User: How does an antibody grip a patch where acidic side chains sit among prolines, a tryptophan and exposed backbone? My target is a eukaryotic peptidyl-tRNA hydrolase, and my binder is an antibody Fv.

Target: MAAPGACGSGRLVQYVVVRADLQETLAWPLGAVIAQACHAATAAVHLYYHDSSTRSYLSQLDSMHKVVLEAPDEATLVNLSKILKEENIDHKLWIEQPENIPTCIALKPYPKEDVHKHLKRLKLLK

Starting design: VH: QVQLVQSGAEVKKPGASVKVSCKAFGYTFTSHPIHWVRQAPGQGLEWVGWIKPRNGKTNYAQKFQGRVTMTRDTSISTAYMELSRLRSDDTAVYYCARPGDGHVSLGIWGQGTMVTVSS VL: DIQMTQSPSSVSASVGDRVTIACRASESVARVLNWYQQRPGKAPQLLIYAASLLESGVPSRFSGSGSGTDFTLTINSLQPEDFATYYCQQGRTRPLTFGGGTKLEIK

Predicted complex (target, then binder):
């Protein structure tokens, strides 16, 4: 089930998972938290730029779709990254400097169906 | 130019409450959280909690949960910390502080407010 | 709660000396470690954040290093105005916690 025969005809979504505790527990300003999502999303697109799903996603600049979810803490975020790596789901775990802490995950653009099972327990970031 | 100015010293009896104010100058008050940190005489520093002025959300250290209330009045750029049911071991200097520009570490501190609790 | 342990609790040194202060966290704080200076009767002042970055206006004779659990503040060429108490503080995990302090006496 692979690269030669294009797969995934559903609407592409870039999922982004942000630590809720940055703002809620550590009092990070909203702009700093938003920057984490921007960092991770940009990096994921760059890392997987040559993948067909990423190129398809970028070919429709006026209709790109993102869903921003929250992880309650650092441990949940890191564990999710481990699971995604084990399942060969392309993503970027963003490590914010100078603090050197994980803050955000952004997936490569995927059809929702392909990644939903790994993300279904997470809430939307409010 | 950026500064936090606190209310004056207070002397209280055990069982009373105290409310300390912290007025912000030289920046948009709602753009940064205000932390409260105390220091008993001759002792180290202890974090009490924070308030976000924009929406009034608070986060208190467990030790103070139930006795501390942090509020703010955005119209006068002022944060408040009220500590109730005072005990003699609440005697301390209470500081307000906010993050420095460009980072989240506490770079700007008020001058401190001495609260003395004595019978 | 993350316990922060400083050593030594006090040190006497002469002007021009190099002084090193240690801070240990009970669990990793990554690089979310700050150093403060507090002169007698004054509010704390941030010296170093993110383990090694100098706050604006802090003299370059101050430096910080470390990551994880072990951190060091170094003062090169000690000056008379460096008489103060120094605190480390972690900001990775609530509640924010401070070390017990190191009193630096100039003599």
């Amino acid at each position: 089930m692979a690269a030669p025969g294009a797969c995934g005809s559903g609407r592409l979504v870039q999922y982004v998972v942000v630590r809720a505790d940055l703002q809620e527990t550590l009092a990070w300003p909203l702009g700093a938290v938003i920057a984490q999502a921007c960092h991770a999303a940009t990096a994921a697109v760059h890392l997987y730029y040559h993948d067909s799903s990423t190129r398809s996603y970028l070919s429709q600049l006026d209709s790109m779709h993102k869903v921003v979810l929250e992880a309650p803490d650092e441990a949940t975020l890191v564990n999710l990254s481990k699971i995604l790596k084990e399942e060969n789901i392309d993503h970027k775990l963003w490590i914010e400097q100078p603090e050197n802490i994980p803050t955000c995950i952004a997936l490569k653009p995927y059809p929702k169906e392909d990644v939903h099972k790994h993300l279904k327990r997470l809430k939307l970031l409010k | 130019q950026v500064q936090l100015v606190q209310s004056g010293a207070e002397v209280k009896k055990p069982g009373a409450s105290v409310k300390v104010s912290c007025k912000a100058f030289g920046y948009t008050f709602t753009s940064h959280p205000i932390h409260w940190v105390r220091q008993a005489p001759g002792q180290g520093l202890e974090w009490v909690g924070w308030i976000k002025p924009r929406n009034g959300k608070t986060n208190y250290a467990q030790k103070f949960q139930g006795r501390v209330t942090m509020t703010r009045d955005t119209s006068i750029s002022t944060a408040y910390m009220e500590l109730s049911r005072l005990r003699s071991d609440d005697t301390a200097v209470y500081y307000c502080a906010r993050p420095g520009d460009g980072h989240v570490s506490l770079g700007i501190w008020g001058q401190g407010t001495m609260v003395t609790v004595s019978s | 709660d993350i316990q922060m342990t400083q050593s030594p609790s006090s040190v006497s040194a002469s002007v021009g000396d190099r002084v090193t202060i240690a801070c240990r966290a009970s669990e990793s704080v990554a690089r979310v470690l700050n150093w403060y200076q507090q002169r007698p009767g004054k509010a704390p002042q941030l010296l170093i954040y993110a383990a090694s970055l100098l706050e604006s206006g802090v003299p370059s004779r101050f430096s910080g290093s470390g990551s994880g659990t072990d951190f060091t503040l170094t003062i090169n060429s000690l000056q008379p105005e460096d008489f103060a108490t120094y605190y480390c503080q972690q900001g990775r995990t609530r509640p924010l916690t401070f070390g017990g302090g190191t009193k630096l006496e100039i003599k």

Expert: It has to cover nonpolar surface while compensating polar groups for the water they lose. Every structure and outcome here is computed rather than measured, with effects judged by comparing predicted interfaces. Each round alters the template, meaning the best design so far. Numbering is sequential along each chain, and binder residues are marked heavy or light.

User: Can you help me understand how S to L at heavy 31, with A to G at light 30, affects recognition?

Expert: Predicted recognition suffers badly. Heavy S31 has no steady contact, and light A30 only brushes target E99, N100 and I101. The variant cannot be placed reliably, and those sparse contacts don't explain why. The starting design remains the template.

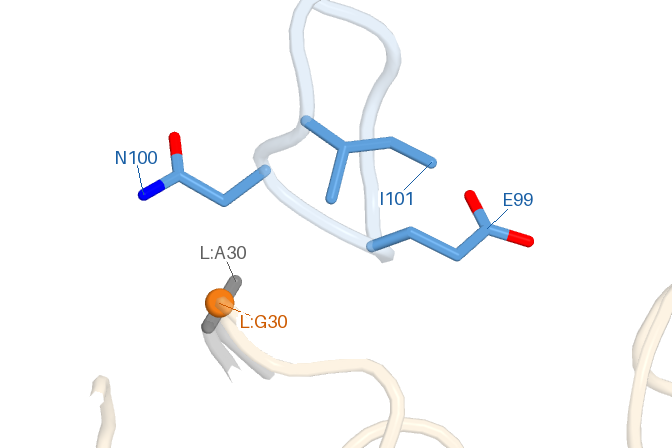
A to G at light 30 near target E99, N100 and I101, with the old side chain gray, the new one orange and the target blue. Throughout, dashed lines are the polar contacts of just the one model drawn; the text goes by what most predictions agree on, which may be fewer bonds.

User: Does W to L at heavy 50 improve binding?

Expert: No, predicted binding is far worse. Heavy W50 lies against target E24, T25 and A27 and hydrogen-bonds to the T25 backbone. Leucine gives no trustworthy pose, probably because it lacks both the broad ring and its NH donor.

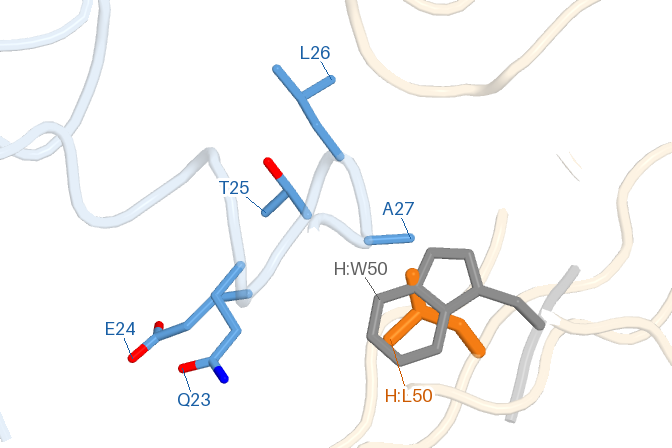
W to L at heavy 50, beside target Q23 through A27.

User: Suppose K to Y at heavy 52 and N to Y at heavy 59 are introduced. What happens?

Expert: Binding is expected to weaken. Heavy K52 and N59 hydrogen-bond to the backbone of target Q23 and E24, respectively. Tyrosines may be unable to reproduce that geometry, but their placement is uncertain and neither can be blamed alone.

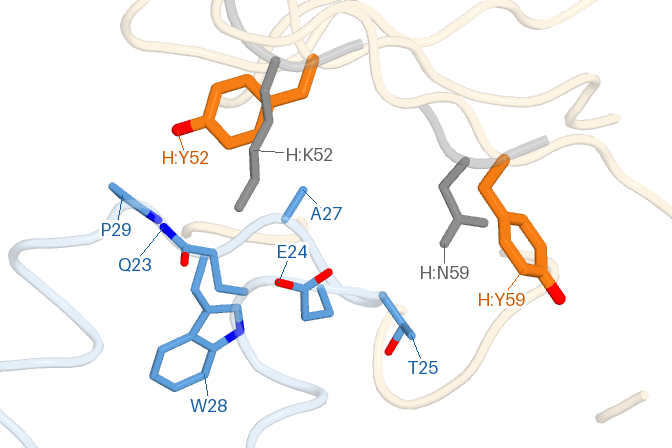
K to Y at heavy 52 and N to Y at heavy 59, with target residues including Q23 and E24.

User: In the model, does A to F at light 50 tighten or loosen the complex?

Expert: It loosens the modelled complex greatly. Light A50 rests against target P98, and no convincing arrangement emerges with phenylalanine. Space that suits a methyl group may be too tight for a ring.

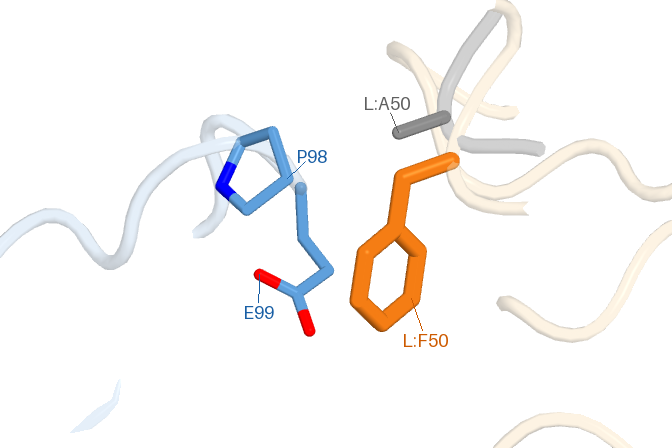
A to F at light 50, beside target P98 and E99.

User: I only have budget for improvements. Does N to L at heavy 59, with A to Y at light 50, qualify?

Expert: It doesn't; predicted binding falls sharply, and the pose is unresolved. Leucine cannot make heavy N59's hydrogen bond to the target E24 backbone, while tyrosine again puts a ring where alanine meets target P98. Either could contribute.

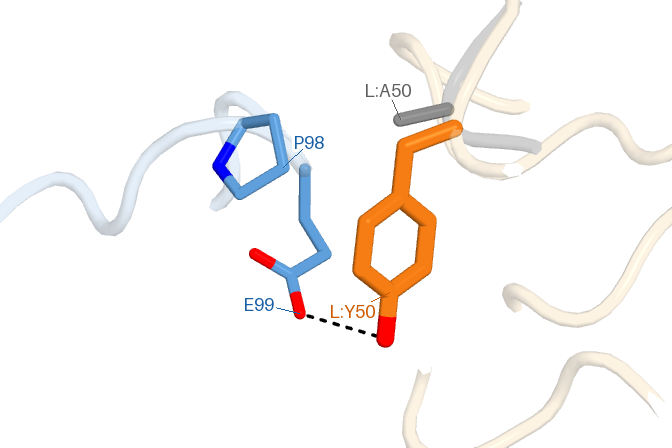
A to Y at light 50, beside target P98 and E99.

User: I wonder what R to E at light 92 does to recognition.

Expert: Recognition suffers greatly in the prediction. Light R92 forms a salt bridge with target E74 and leans on I101. Glutamate yields no dependable pose, plausibly because it turns attraction into repulsion.

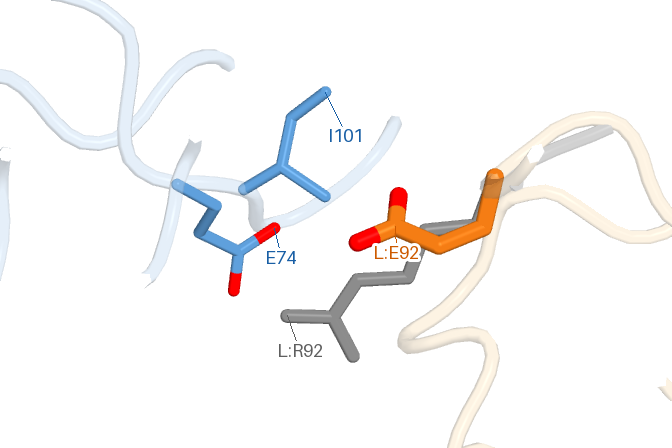
R to E at light 92, with target E74 and I101.

User: Does G to R at light 91, with R to E at light 94, improve binding?

Expert: No, computed binding is much worse. Light G91 grazes target L26, and light R94 rests on target T25. Crowding at the former glycine or the charge reversal could be responsible, but the model offers no reliable structure to inspect.

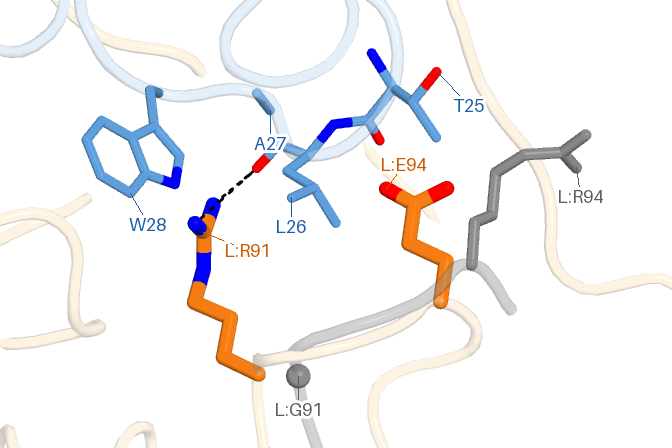
G to R at light 91 and R to E at light 94, near target T25 through W28.

User: Suppose we make K to P at heavy 52 and L to Y at light 53. What follows?

Expert: Binding is predicted to weaken severely, with no settled pose. Proline cannot supply lysine's hydrogen bond to the target Q23 backbone and may distort the loop. Tyrosine might also fit target P98 less well than light L53 does, but the effects cannot be separated.

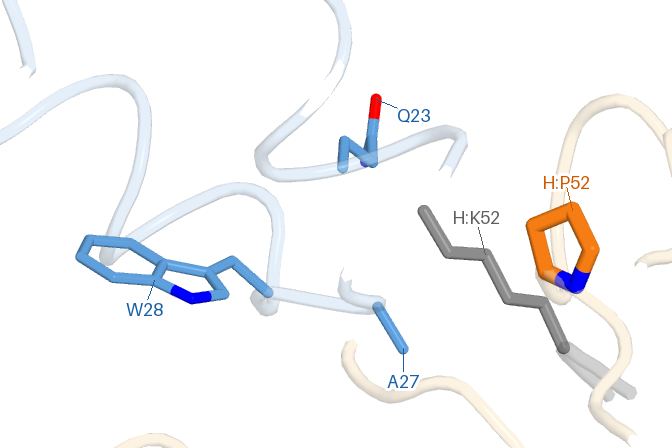
K to P at heavy 52, with target Q23, A27 and W28.

User: Do G to R at heavy 102 and H to F at heavy 103 tighten or loosen the complex?

Expert: They tighten the modelled complex greatly, and both join the template. Neither original residue in this CDR-H3 loop holds a steady contact. Now heavy R102 forms salt bridges with target E96 and E99 and hydrogen-bonds to the Q97 backbone. Heavy F103 covers target W28 and P29, while heavy V104 gives up its contact with that tryptophan. Positive charge meets acids and an aromatic ring meets nonpolar rings, though this round cannot divide the credit.

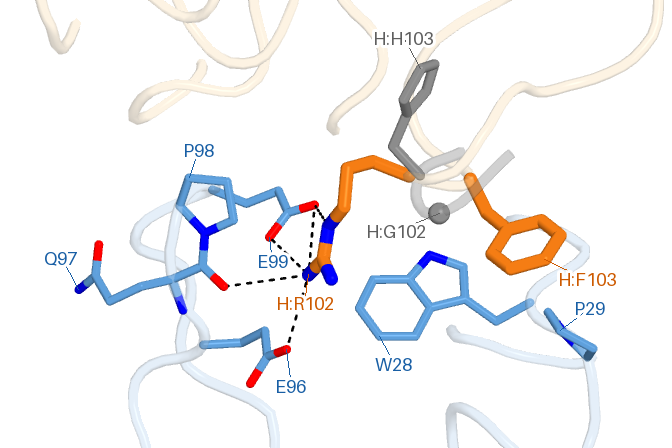
G to R at heavy 102 and H to F at heavy 103, with the old binder laid onto the new pose, near target W28, P29 and E96 through E99.

User: Does P to H at heavy 33, with A to I at light 50, earn a place in my budget?

Expert: It doesn't; predicted binding goes down. Histidine keeps the contact with target A27, isoleucine reaches target E99 as well as P98, and heavy K57 gains a salt bridge to target E24. However, heavy W50 loses its packing and hydrogen bond with target T25, and heavy K52 loses its bond to target Q23. The larger residues may shift the binder off these backbone anchors.

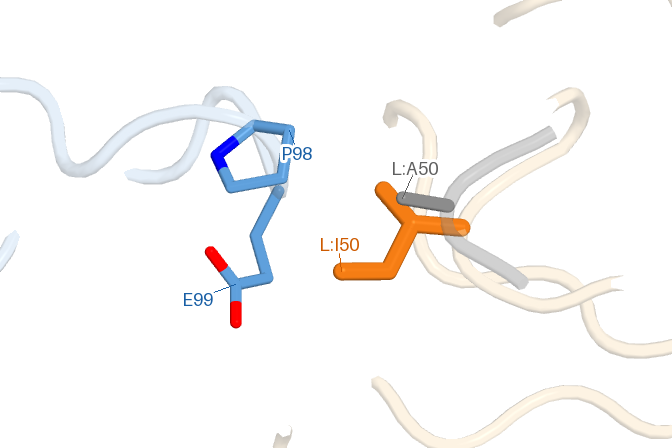
A to I at light 50, beside target P98 and E99.

User: How do F to D at heavy 103 and R to N at light 92 affect recognition?

Expert: Predicted recognition suffers heavily. Heavy D103 still lies against target W28 and P29, but holding a charge against those rings is probably costly. Light N92 loses the salt bridge and only skims target L26, E74 and I101. Both changes could hurt.

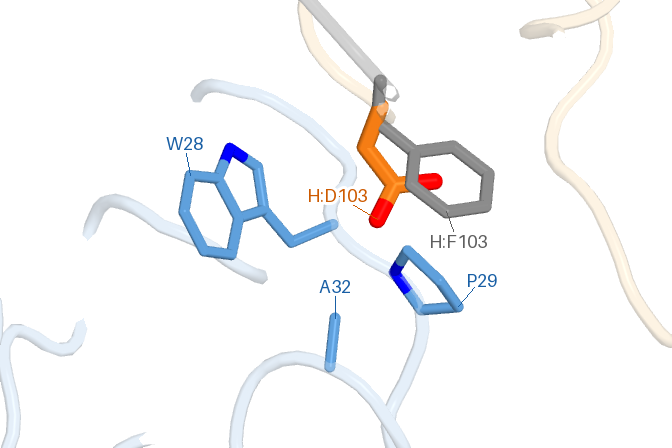
F to D at heavy 103, with target W28, P29 and A32.

User: Does R to G at heavy 102, with V to S at heavy 104, improve binding?

Expert: No, the prediction is roughly neutral, so the template stands. Glycine gives up the bonds to target E96, Q97 and E99. Heavy 104 goes from resting on target E99 to brushing W28. Meanwhile, light A30 and R31 gain contacts with target N100 and P98, respectively, so losses and gains may cancel.

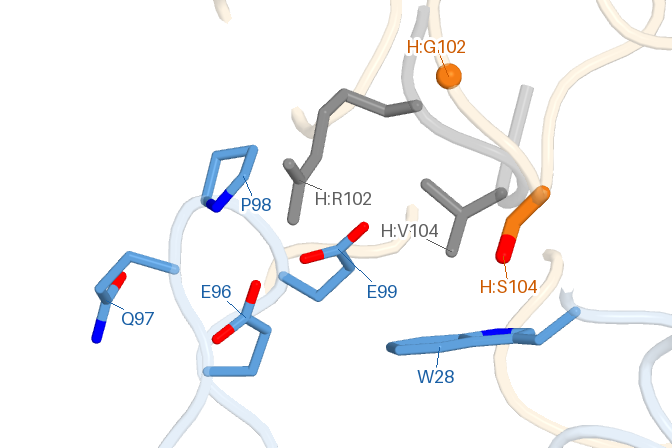
R to G at heavy 102 and V to S at heavy 104, near target W28 and E96 through E99.

User: Suppose V to R is introduced at heavy 104. What happens to binding?

Expert: The model suggests little change, and valine stays. Arginine keeps the packing against target E99, adds a salt bridge to it and reaches W28. The cost of desolvating and ordering a long, charged side chain may offset those contacts.

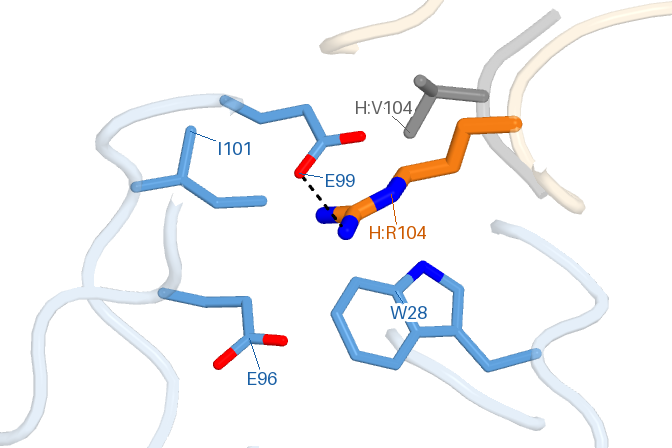
V to R at heavy 104, with target W28, E96, E99 and I101.

User: Do F to H at heavy 103 and L to F at light 53 tighten or loosen things?

Expert: They loosen the predicted complex greatly. Light F53 still meets target P98, but histidine lets go of target W28 and P29. Heavy R102 also loses both salt bridges, although heavy V104 returns to target W28. This suggests that heavy F103 helps seat the loop, though the light substitution may share the blame.

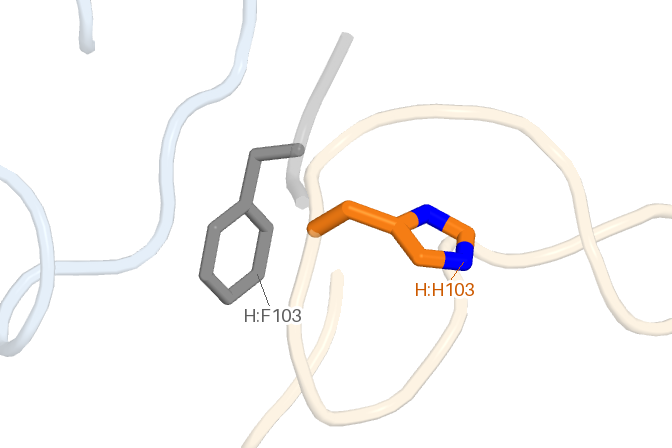
F to H at heavy 103, with the old binder laid onto the new pose and no target residue close enough to draw.

User: Does V to S at heavy 104, by itself, qualify for my budget?

Expert: It qualifies; predicted binding goes up, and serine enters the template. Valine presses against target E99, whereas serine hardly reaches it. The contacts alone don't explain the gain, though a small polar group may be easier to accommodate beside that acid.

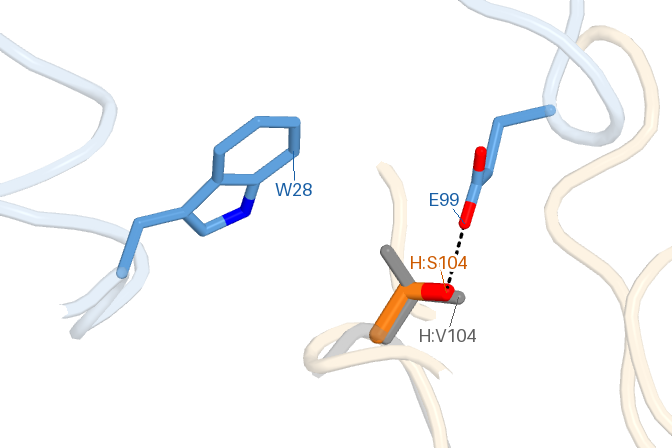
V to S at heavy 104, beside target W28 and E99.

User: I wonder how R to S at heavy 102 affects recognition.

Expert: Recognition suffers in the model. Arginine's salt bridges to target E96 and E99, its bond to Q97 and its packing against P98 give way to a glancing contact with E99. Heavy K52 also loses a hydrogen bond to the target W28 backbone. This isolates the arginine's value and suggests that serine at heavy 104 masks its loss in the earlier neutral pair.

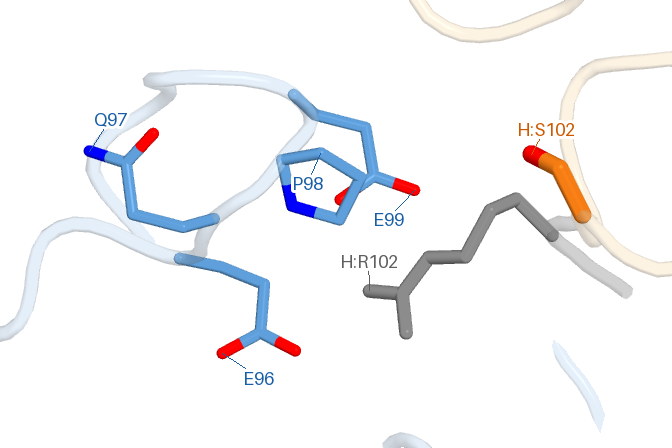
R to S at heavy 102, with target E96 through E99.

User: Does R to M at light 94 improve binding?

Expert: Yes, predicted binding improves, and methionine is kept. Arginine rests on target T25, while methionine also reaches L26, which plausibly suits a flexible nonpolar side chain. Heavy N59 moves its backbone hydrogen bond from target E24 to T25, and heavy K52 loses its bond to target W28.

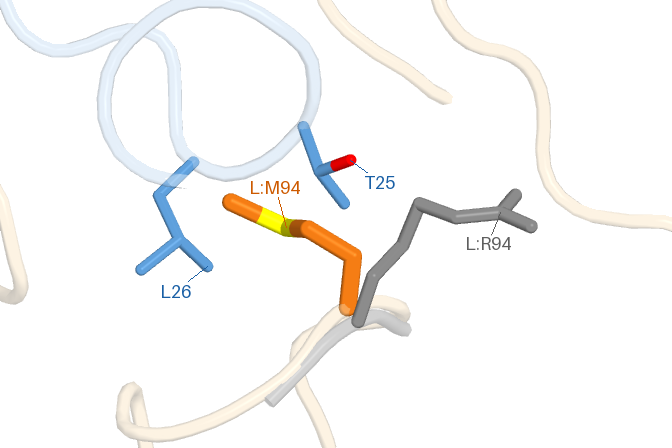
R to M at light 94, beside target T25 and L26.

User: Which design comes out best overall?

Expert: The one carrying heavy R102, F103 and S104 with light M94. It ranks far above the start, and its interface is confidently predicted.

Final design: VH: QVQLVQSGAEVKKPGASVKVSCKAFGYTFTSHPIHWVRQAPGQGLEWVGWIKPRNGKTNYAQKFQGRVTMTRDTSISTAYMELSRLRSDDTAVYYCARPGDRFSSLGIWGQGTMVTVSS VL: DIQMTQSPSSVSASVGDRVTIACRASESVARVLNWYQQRPGKAPQLLIYAASLLESGVPSRFSGSGSGTDFTLTINSLQPEDFATYYCQQGRTMPLTFGGGTKLEIK

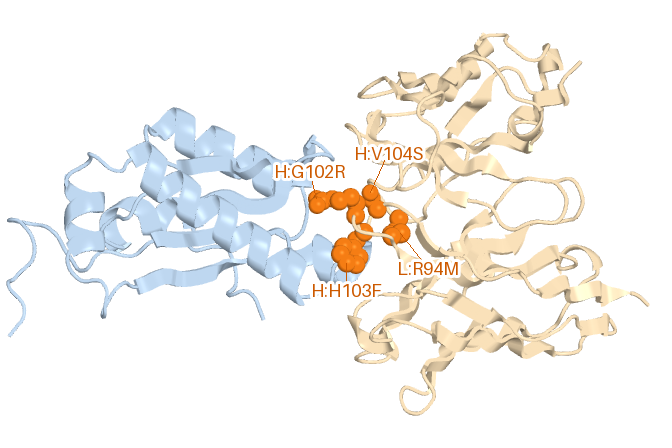
The whole final complex, with the target pale blue, the binder pale orange and side chains that differ from the start as orange spheres.

User: So what does this target want from a binder?

Expert: The predictions favor arginines placed against its acids: heavy 102 for target E96 and E99, and light 92 for target E74. They favor nonpolar cover from phenylalanine at heavy 103 over target W28 and P29, although that evidence comes from paired substitutions, and from methionine at light 94 over target T25 and L26. Heavy W50, K52 and N59 supply hydrogen bonds to the target backbone around Q23 to T25, while light R31 does so at target P98 and E99.

Small residues fare best at light 50 and heavy 104, where alanine and serine are preferred, respectively. The predictions argue against bulk at light 50, an acid at light 92, polar replacements at heavy 103 and losing the tryptophan at heavy 50. Extra contacts alone do not ensure better predicted binding, especially when backbone hydrogen bonds are lost in exchange.